Design review: a nanobody against the Halobacterial output domain-containing protein from Halorubellus

Target, Halobacterial output domain-containing protein: MNAPSFEPTFDADDGRYHLECSWDGRDQPGLVVIQAVADVLGRDPLDLEPLQATVDVDALTKLLTRHETPSLLVTFEYADATVTIDRSGSVTIDPD
Starting nanobody, numbered sequentially along the chain: QVQLQESGGGLVQPGGSLRLSCAASGSILSFFMMGWYRQAPGKQRELVAAIDIDGDTNYADSVKGRFTISRDNAKNTVYLQMNSLKPEDTAVYYCTALDKDTAEQYWGQGTQVTVSS

Every structure here is modelled, and whether a swap strengthens, weakens or preserves binding is a computed judgement, not a measurement.

The first candidate is built on the starting nanobody, which serves as the first parent sequence. Logged: Asp101 to Glu together with Ala103 to Glu, both in CDR3. Predicted affinity for the target is much worsened. In the parent sequence, the backbone of Asp101 hydrogen-bonds to the target's Gln28, and the small Ala103 sits against the target's Gly30. With both glutamates in place, the model no longer settles on a trustworthy placement, so no new contacts can be read. One likely reason is that a long, charged side chain at 103 fits poorly where a methyl group lay against glycine, though the pair does not show which swap does the harm. The parent sequence stays unchanged.

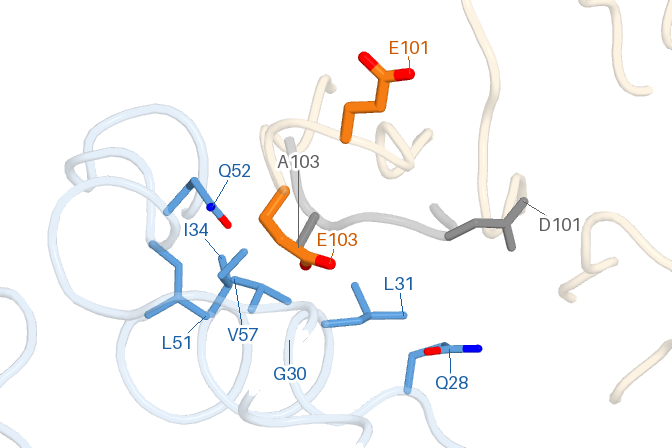
Close-up of binder swaps Asp101 to Glu and Ala103 to Glu, with old side chains in gray, new ones in orange and target residues, including Gln28, Gly30 and Leu31, in blue. Throughout, dashed lines are the polar contacts of just the one model drawn; a bond that most other predictions lack is treated as absent in the text.

Note on Gly35 to Met in CDR1 with Ala50 to Leu in CDR2: predicted binding goes down, and by a wide margin. In the parent sequence, Gly35 only grazes the target's Leu46, and Ala50 lightly touches the target's Asp44 and Leu46. Both new side chains are apolar, which ought to suit Leu46, yet the modelled complex loses its reliable arrangement. The added bulk is probably the problem, because both positions start out small and close to the target. The two swaps arrive together, so neither can be blamed alone, and the parent sequence is kept.

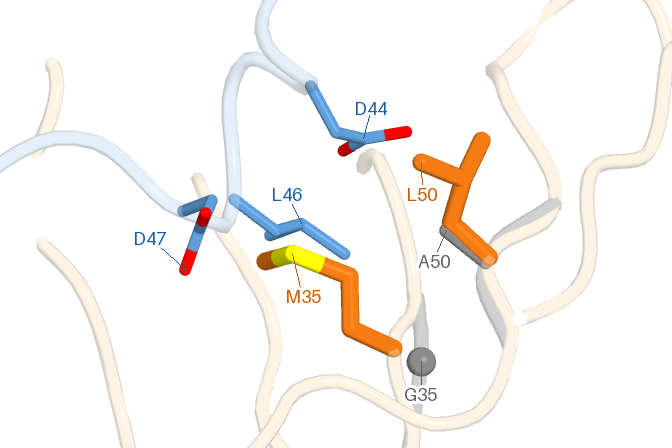
Close-up of binder swaps Gly35 to Met and Ala50 to Leu, laid onto the earlier design's pose, with the target's Asp44, Leu46 and Asp47.

It seems that Asp56 to Val, when placed in the parent sequence, is favorable to predicted binding, by a plain margin. Asp56 lies in CDR2, where it rests against the target's Met1. Val56 makes no lasting contact with the target at all. Elsewhere, the backbone hydrogen bond to the target's Gln52 passes from the binder's Thr102 to its Gln105. A charged side chain beside an apolar methionine may have been worth little, but the contacts do not really account for the gain. Val56 is carried forward into the new parent sequence.

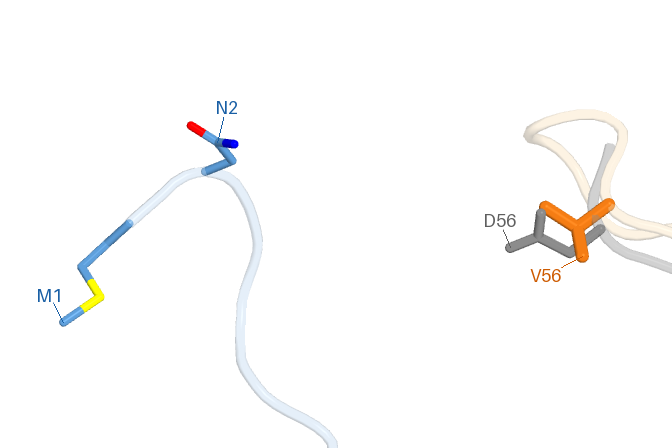
Close-up of binder swap Asp56 to Val, with the target's Met1 and Asn2.

It would seem that Lys100 to Leu leaves predicted affinity for the target far lower. Position 100 is in CDR3, and in the parent sequence its lysine only brushes the target's Gln28 and Leu31. A leucine might be expected to enjoy the company of Leu31, but the model finds no dependable placement for this candidate. The light contacts of the lysine do not explain so large a drop, and no cause can be read from them. Lys100 therefore remains in the parent sequence.

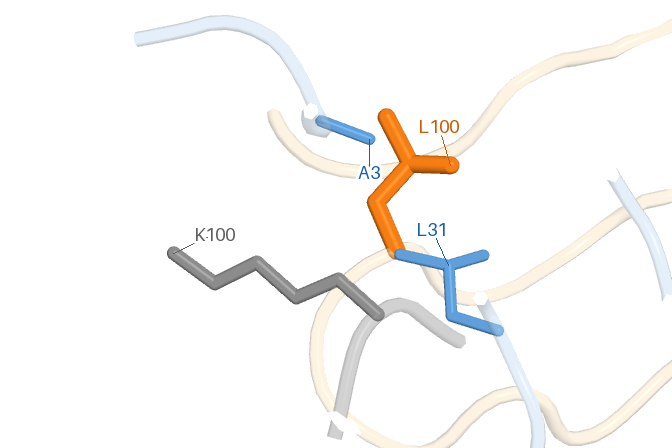
Close-up of binder swap Lys100 to Leu, with the target's Ala3 and Leu31.

Assuming the binder acquires Gly35 to Phe in CDR1, the complex with the target is predicted to be much less stable. Gly35 has no side chain and just skims the target's Leu46. Phenylalanine puts a large aromatic ring at that spot, and the predicted complex falls apart into uncertainty. Phenylalanine is apolar, as Leu46 is, so polarity is an unlikely culprit; size is the simpler inference. Gly35 stays in the parent sequence.

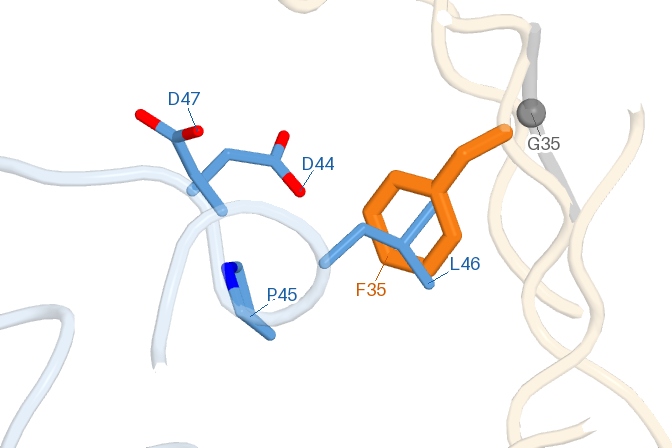
Close-up of binder swap Gly35 to Phe, laid onto the earlier design's pose, with the target's Asp44, Pro45, Leu46 and Asp47.

Logged: Glu104 to Pro, in CDR3. Predicted affinity for the target is much worsened. Glu104 makes only slight contact with the target's Gln52 in the parent sequence, so little is directly at stake in its side chain. With proline there, the binder has no credible modelled position on the target. Proline is the most rigid of the residues, and it may restrict a loop that needs its present shape. Glu104 is retained, and the parent sequence does not change.

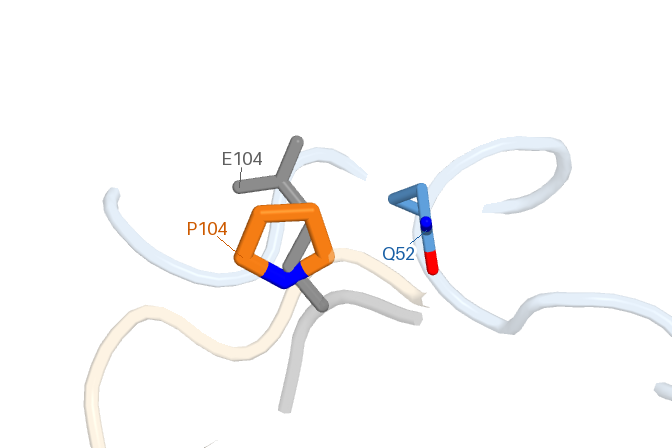
Close-up of binder swap Glu104 to Pro, laid onto the earlier design's pose, with the target's Gln52.

Note on Gln105 to Arg in CDR3: predicted binding goes up, plainly. In the parent sequence, the side chain of Gln105 hydrogen-bonds to the backbone of the target's Leu46, while its own backbone bonds to the target's Gln52. Arg105 keeps both links, adds a side-chain hydrogen bond to the backbone of the target's Leu48, and lies against the target's Leu46 and Pro50. The binder's Tyr37, in the framework, also comes to pack on Leu46. Arginine's greater length and its capacity for several hydrogen bonds plausibly explain the wider reach. Arg105 joins Val56 in the parent sequence.

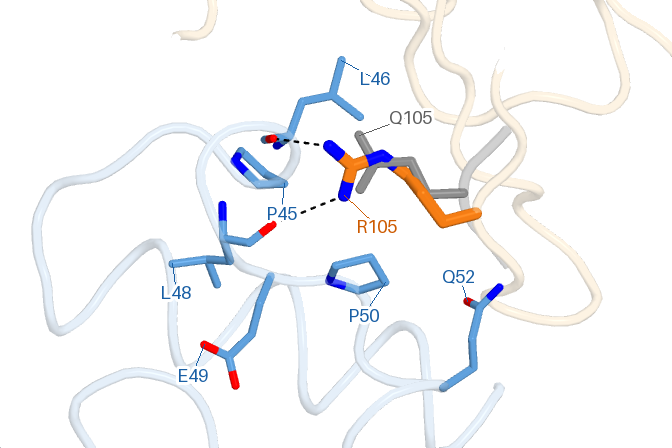
Close-up of binder swap Gln105 to Arg, with target residues including Leu46, Leu48, Pro50 and Gln52.

It seems that Arg105 to Asn, when placed in the parent sequence, is strongly unfavorable to predicted binding. Asn105 still leans on the target's Pro50, but the side-chain hydrogen bonds to the backbones of Leu46 and Leu48 are gone, as are the packing on Leu46 and the residue's own backbone bond to Gln52. The backbone of the binder's Thr102 picks up a bond to Gln52, while the binder's framework Leu47 loses its contact with Leu46. Asparagine is polar but much shorter than arginine, which probably leaves it unable to cover the same ground. Arg105 stays.

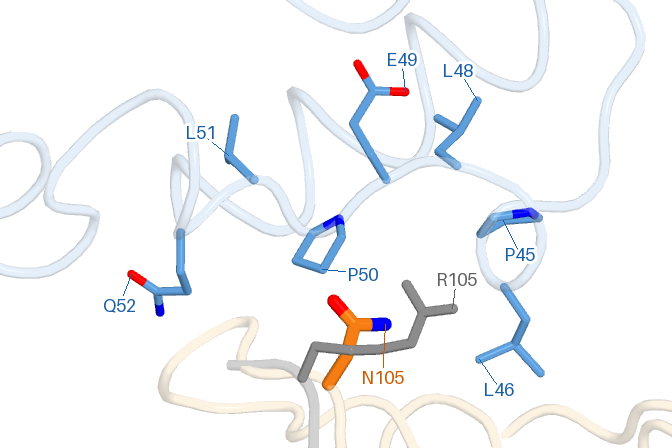
Close-up of binder swap Arg105 to Asn, with target residues including Leu46, Leu48, Pro50 and Gln52.

It would seem that Leu98 to Gln leaves predicted affinity for the target far lower. Leu98 belongs to CDR3 and nestles against two apolar target residues, Leu31 and Ile34. Glutamine is similar in size but polar, and with it the model cannot place the binder convincingly. The likely reason is the cost of putting a polar amide among apolar neighbors. The parent sequence keeps Leu98.

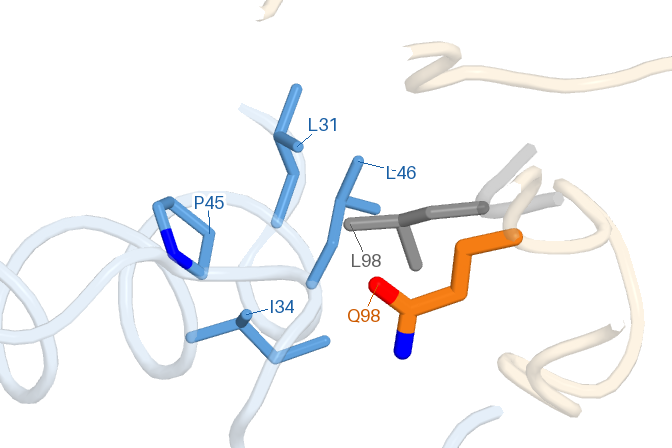
Close-up of binder swap Leu98 to Gln, with the target's Leu31, Ile34, Pro45 and Leu46.

Assuming the binder acquires Asp101 to Glu in CDR3, the complex with the target is predicted to be about as stable as before. In the current parent sequence, Asp101 does no more than graze the target's Gln28, and Glu101 does the same. The charge is unchanged and the side chain is only slightly longer, which fits the flat result. This swap also appeared beside Ala103 to Glu in the first candidate. Its mildness here points some suspicion at Glu103, though the parent sequence was different then. Asp101 is kept.

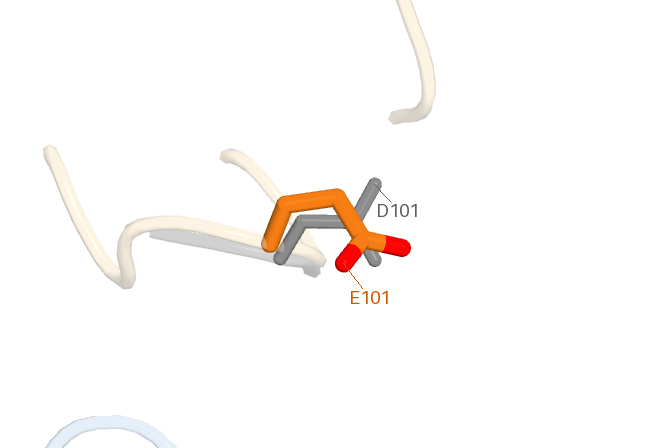
Close-up of binder swap Asp101 to Glu, where no target residue lies close enough to be drawn.

Logged: Lys100 to Leu together with Glu104 to Leu, both in CDR3. Predicted affinity for the target is improved, by a plain margin. Lys100 and Glu104 had only light contact with the target. Now Leu100 packs against the target's Ala3 and Leu31, and Leu104 against its Gln52 and Val57. There is a price: the binder's Phe32 lets go of Leu31 and Gln35, and its Thr96 lets go of Leu46. Trading two charged side chains for apolar ones beside largely apolar target residues probably pays for that. Leu100 alone did badly earlier, but that candidate had Gln105 as well as Glu104, so the change in fortune cannot be pinned on Leu104. Both leucines enter the parent sequence.

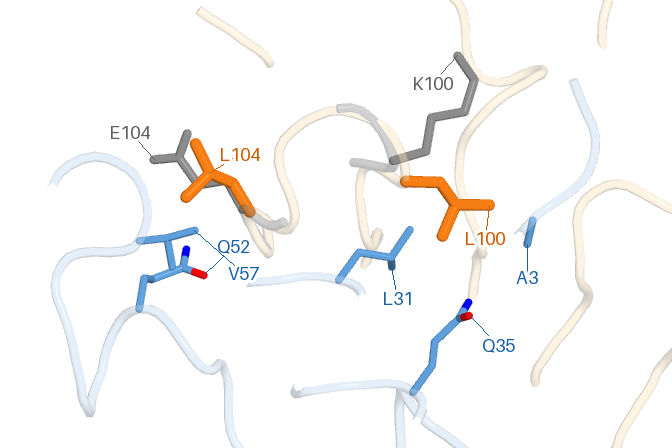
Close-up of binder swaps Lys100 to Leu and Glu104 to Leu, with the target's Ala3, Leu31, Gln35, Gln52 and Val57.

Note on Arg105 to Gln in CDR3: predicted binding goes down, plainly. Gln105 holds on to the target's Pro50 and to the backbone bond with Gln52. It loses the side-chain hydrogen bonds to the backbones of Leu46 and Leu48, together with the packing on Leu46. The binder's Tyr37 also gives up its hydrogen bond to the backbone of Leu46. As with asparagine, a shorter, uncharged side chain seems unable to replace arginine here. The parent sequence keeps Arg105.

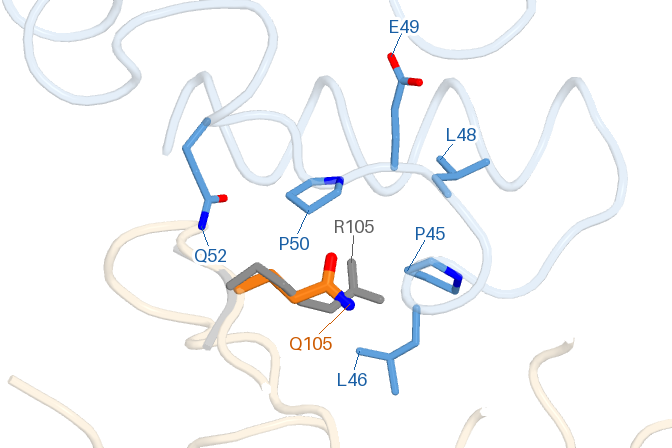
Close-up of binder swap Arg105 to Gln, with target residues including Leu46, Leu48, Pro50 and Gln52.

It seems that Phe31 to Gly in CDR1 with Ala50 to Phe in CDR2, when placed in the parent sequence, is unfavorable to predicted binding. Phe31 had touched the target's Met1 only faintly, and Gly31 has no lasting contact. Phe50 does gain packing on the target's Asp44 and Leu46, but the binder's Asn58 loses its hydrogen bond to Asp44. The bulky ring at 50 may disturb that neighboring bond, although the pairing leaves the two swaps' shares unknown. Neither is adopted.

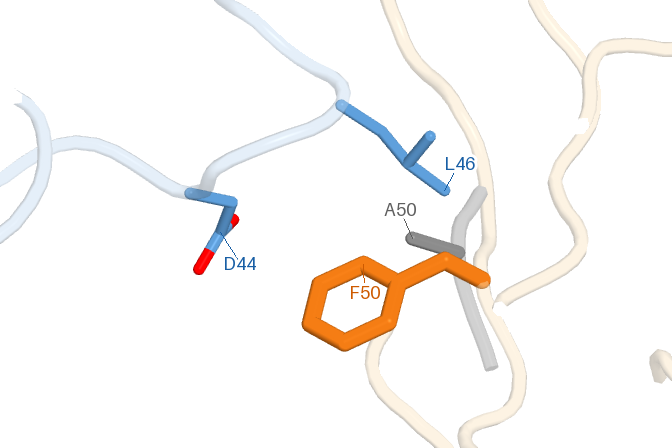
Close-up of binder swap Ala50 to Phe, with the target's Asp44 and Leu46.

It would seem that Gly35 to Tyr leaves predicted affinity for the target far lower. The CDR1 glycine still only skims the target's Leu46, and tyrosine brings a large ring with a polar hydroxyl. Once again no modelled arrangement can be relied on. Methionine, tested with a partner, and phenylalanine, tested alone, met the same fate, so bulk at 35 remains the most economical explanation. Gly35 stays.

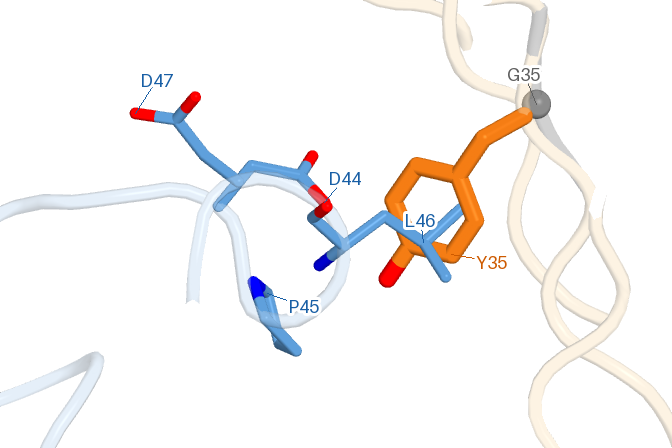
Close-up of binder swap Gly35 to Tyr, laid onto the earlier design's pose, with the target's Asp44, Pro45, Leu46 and Asp47.

Assuming the binder acquires Thr102 to His in CDR3, the complex with the target is predicted to be much less stable. In the parent sequence, the backbone of Thr102 hydrogen-bonds to the target's Gln28. Histidine has a backbone too, so the bond is not ruled out in principle, but the model gives no firm placement in which to look for it. The larger ring may not fit where the compact threonine does. Thr102 is retained.

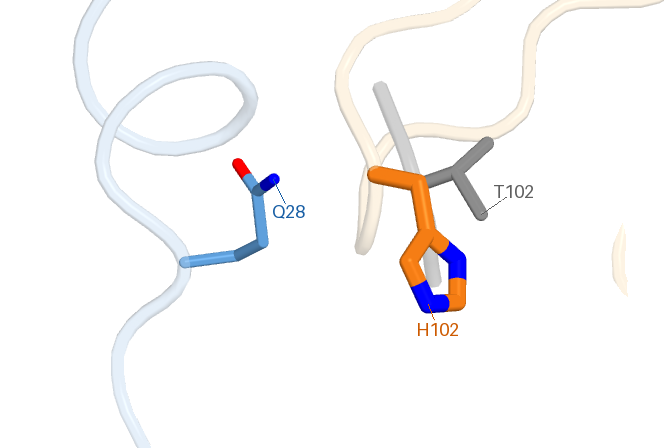
Close-up of binder swap Thr102 to His, laid onto the earlier design's pose, with the target's Gln28.

Logged: Thr102 to Tyr, at the same CDR3 position. Predicted affinity for the target is much worsened. The contact at risk is again the backbone hydrogen bond to the target's Gln28, and again the modelled complex is too uncertain to show what replaces it. Tyrosine is larger still than histidine, which is consistent with a limit on size at this point in the loop. The parent sequence continues with Thr102.

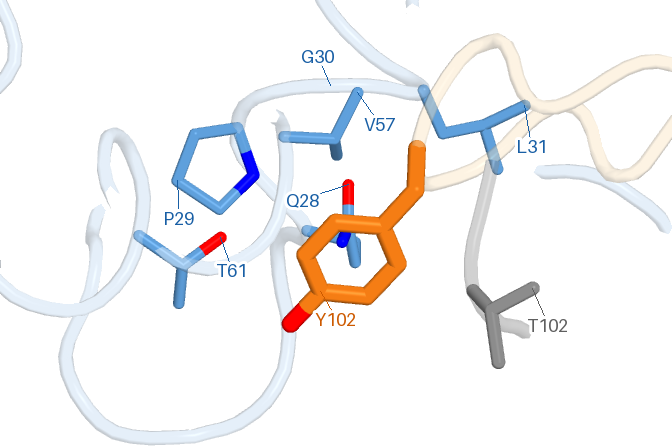
Close-up of binder swap Thr102 to Tyr, laid onto the earlier design's pose, with target residues including Gln28, Gly30, Leu31 and Val57.

Note on Leu98 to Lys in CDR3: predicted binding goes down, and steeply. In the present parent sequence, Leu98 packs on the target's Ile34. Lysine carries a positive charge on a long chain, and the model cannot seat the binder with any assurance. Burying a charge against an apolar residue is generally costly, and the earlier glutamine result fits the same reading. Leu98 remains.

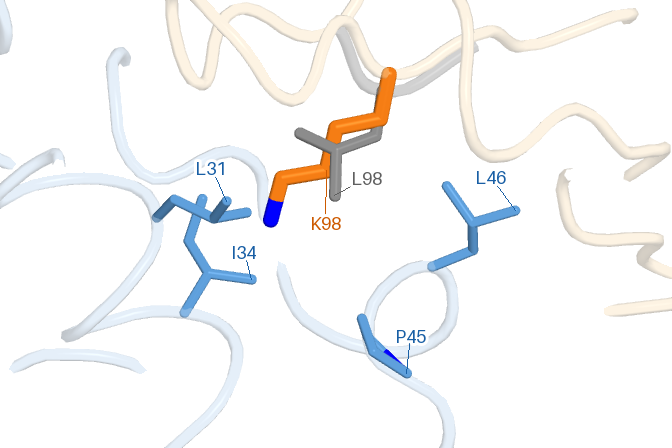
Close-up of binder swap Leu98 to Lys, laid onto the earlier design's pose, with the target's Leu31, Ile34, Pro45 and Leu46.

It seems that Asp54 to Gln, when placed in the parent sequence, is inconsequential for predicted binding. Asp54 sits in CDR2 and has only a passing contact with the target's Asn2; Gln54 has the same. The swap removes a negative charge and adds some length, and neither appears to matter at so slight a contact. Asp54 is kept.

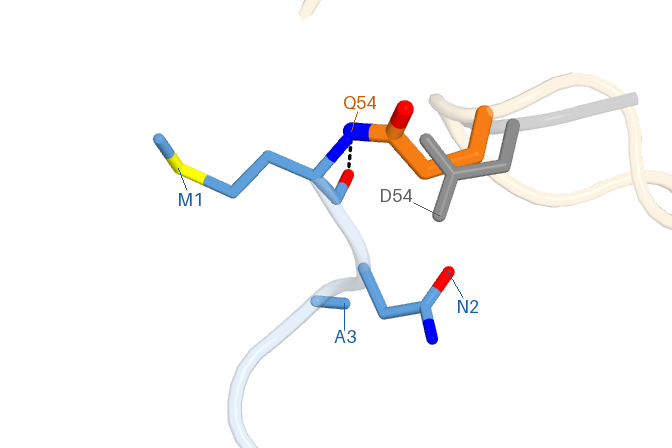
Close-up of binder swap Asp54 to Gln, with the target's Met1, Asn2 and Ala3.

The best design overall is therefore the starting nanobody with Asp56 to Val, Lys100 to Leu, Glu104 to Leu and Gln105 to Arg. It is predicted to bind far better than the start, and its modelled interface is confident.

Final nanobody: QVQLQESGGGLVQPGGSLRLSCAASGSILSFFMMGWYRQAPGKQRELVAAIDIDGVTNYADSVKGRFTISRDNAKNTVYLQMNSLKPEDTAVYYCTALDLDTALRYWGQGTQVTVSS

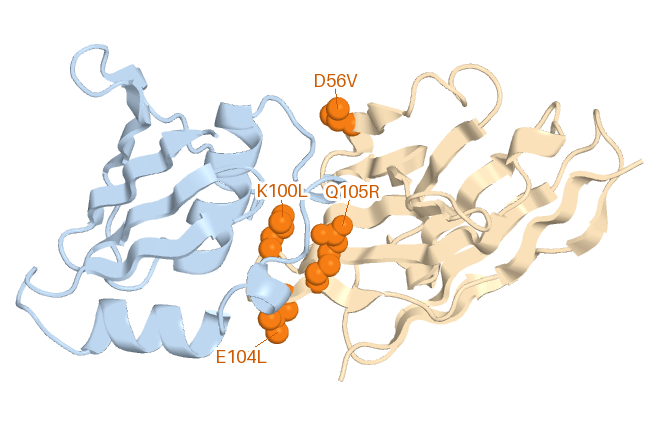
The whole final complex, with the target in pale blue, the binder in pale orange and the side chains that differ from the start as orange spheres.

What the predictions favor for this target is a CDR3 that combines apolar packing with one long, hydrogen-bonding side chain. Position 105 is the clearest case: arginine reaches the backbones of the target's Leu46 and Leu48 and rests on Leu46 and Pro50, while glutamine and asparagine both fall short. Position 98 wants an apolar side chain against Ile34; glutamine and lysine both fail there. Leucines at 100 and 104 suit the patch formed by Ala3, Leu31, Gln52 and Val57, but they are supported only as a pair and only alongside Arg105. Leu100 without those companions did badly, and proline at 104 is best avoided.

Small residues matter as much. Position 35 should stay glycine, since every larger side chain tried there goes with a steep predicted loss. Threonine at 102 should not give way to a bulky ring. Larger side chains at 50 also look risky, as does glutamate at 103, though each was tested only with a partner. Around these, Met33, Tyr37 and Leu47 of the binder cover the target's stretch from Asp44 to Asp47, and Asn58 bonds to Asp44; they were not varied, so keeping them is the cautious choice. In CDR2, valine at 56 is preferred to aspartate for reasons the contacts leave open. Positions 54 and 101 tolerate the modest swaps tried and offer little leverage.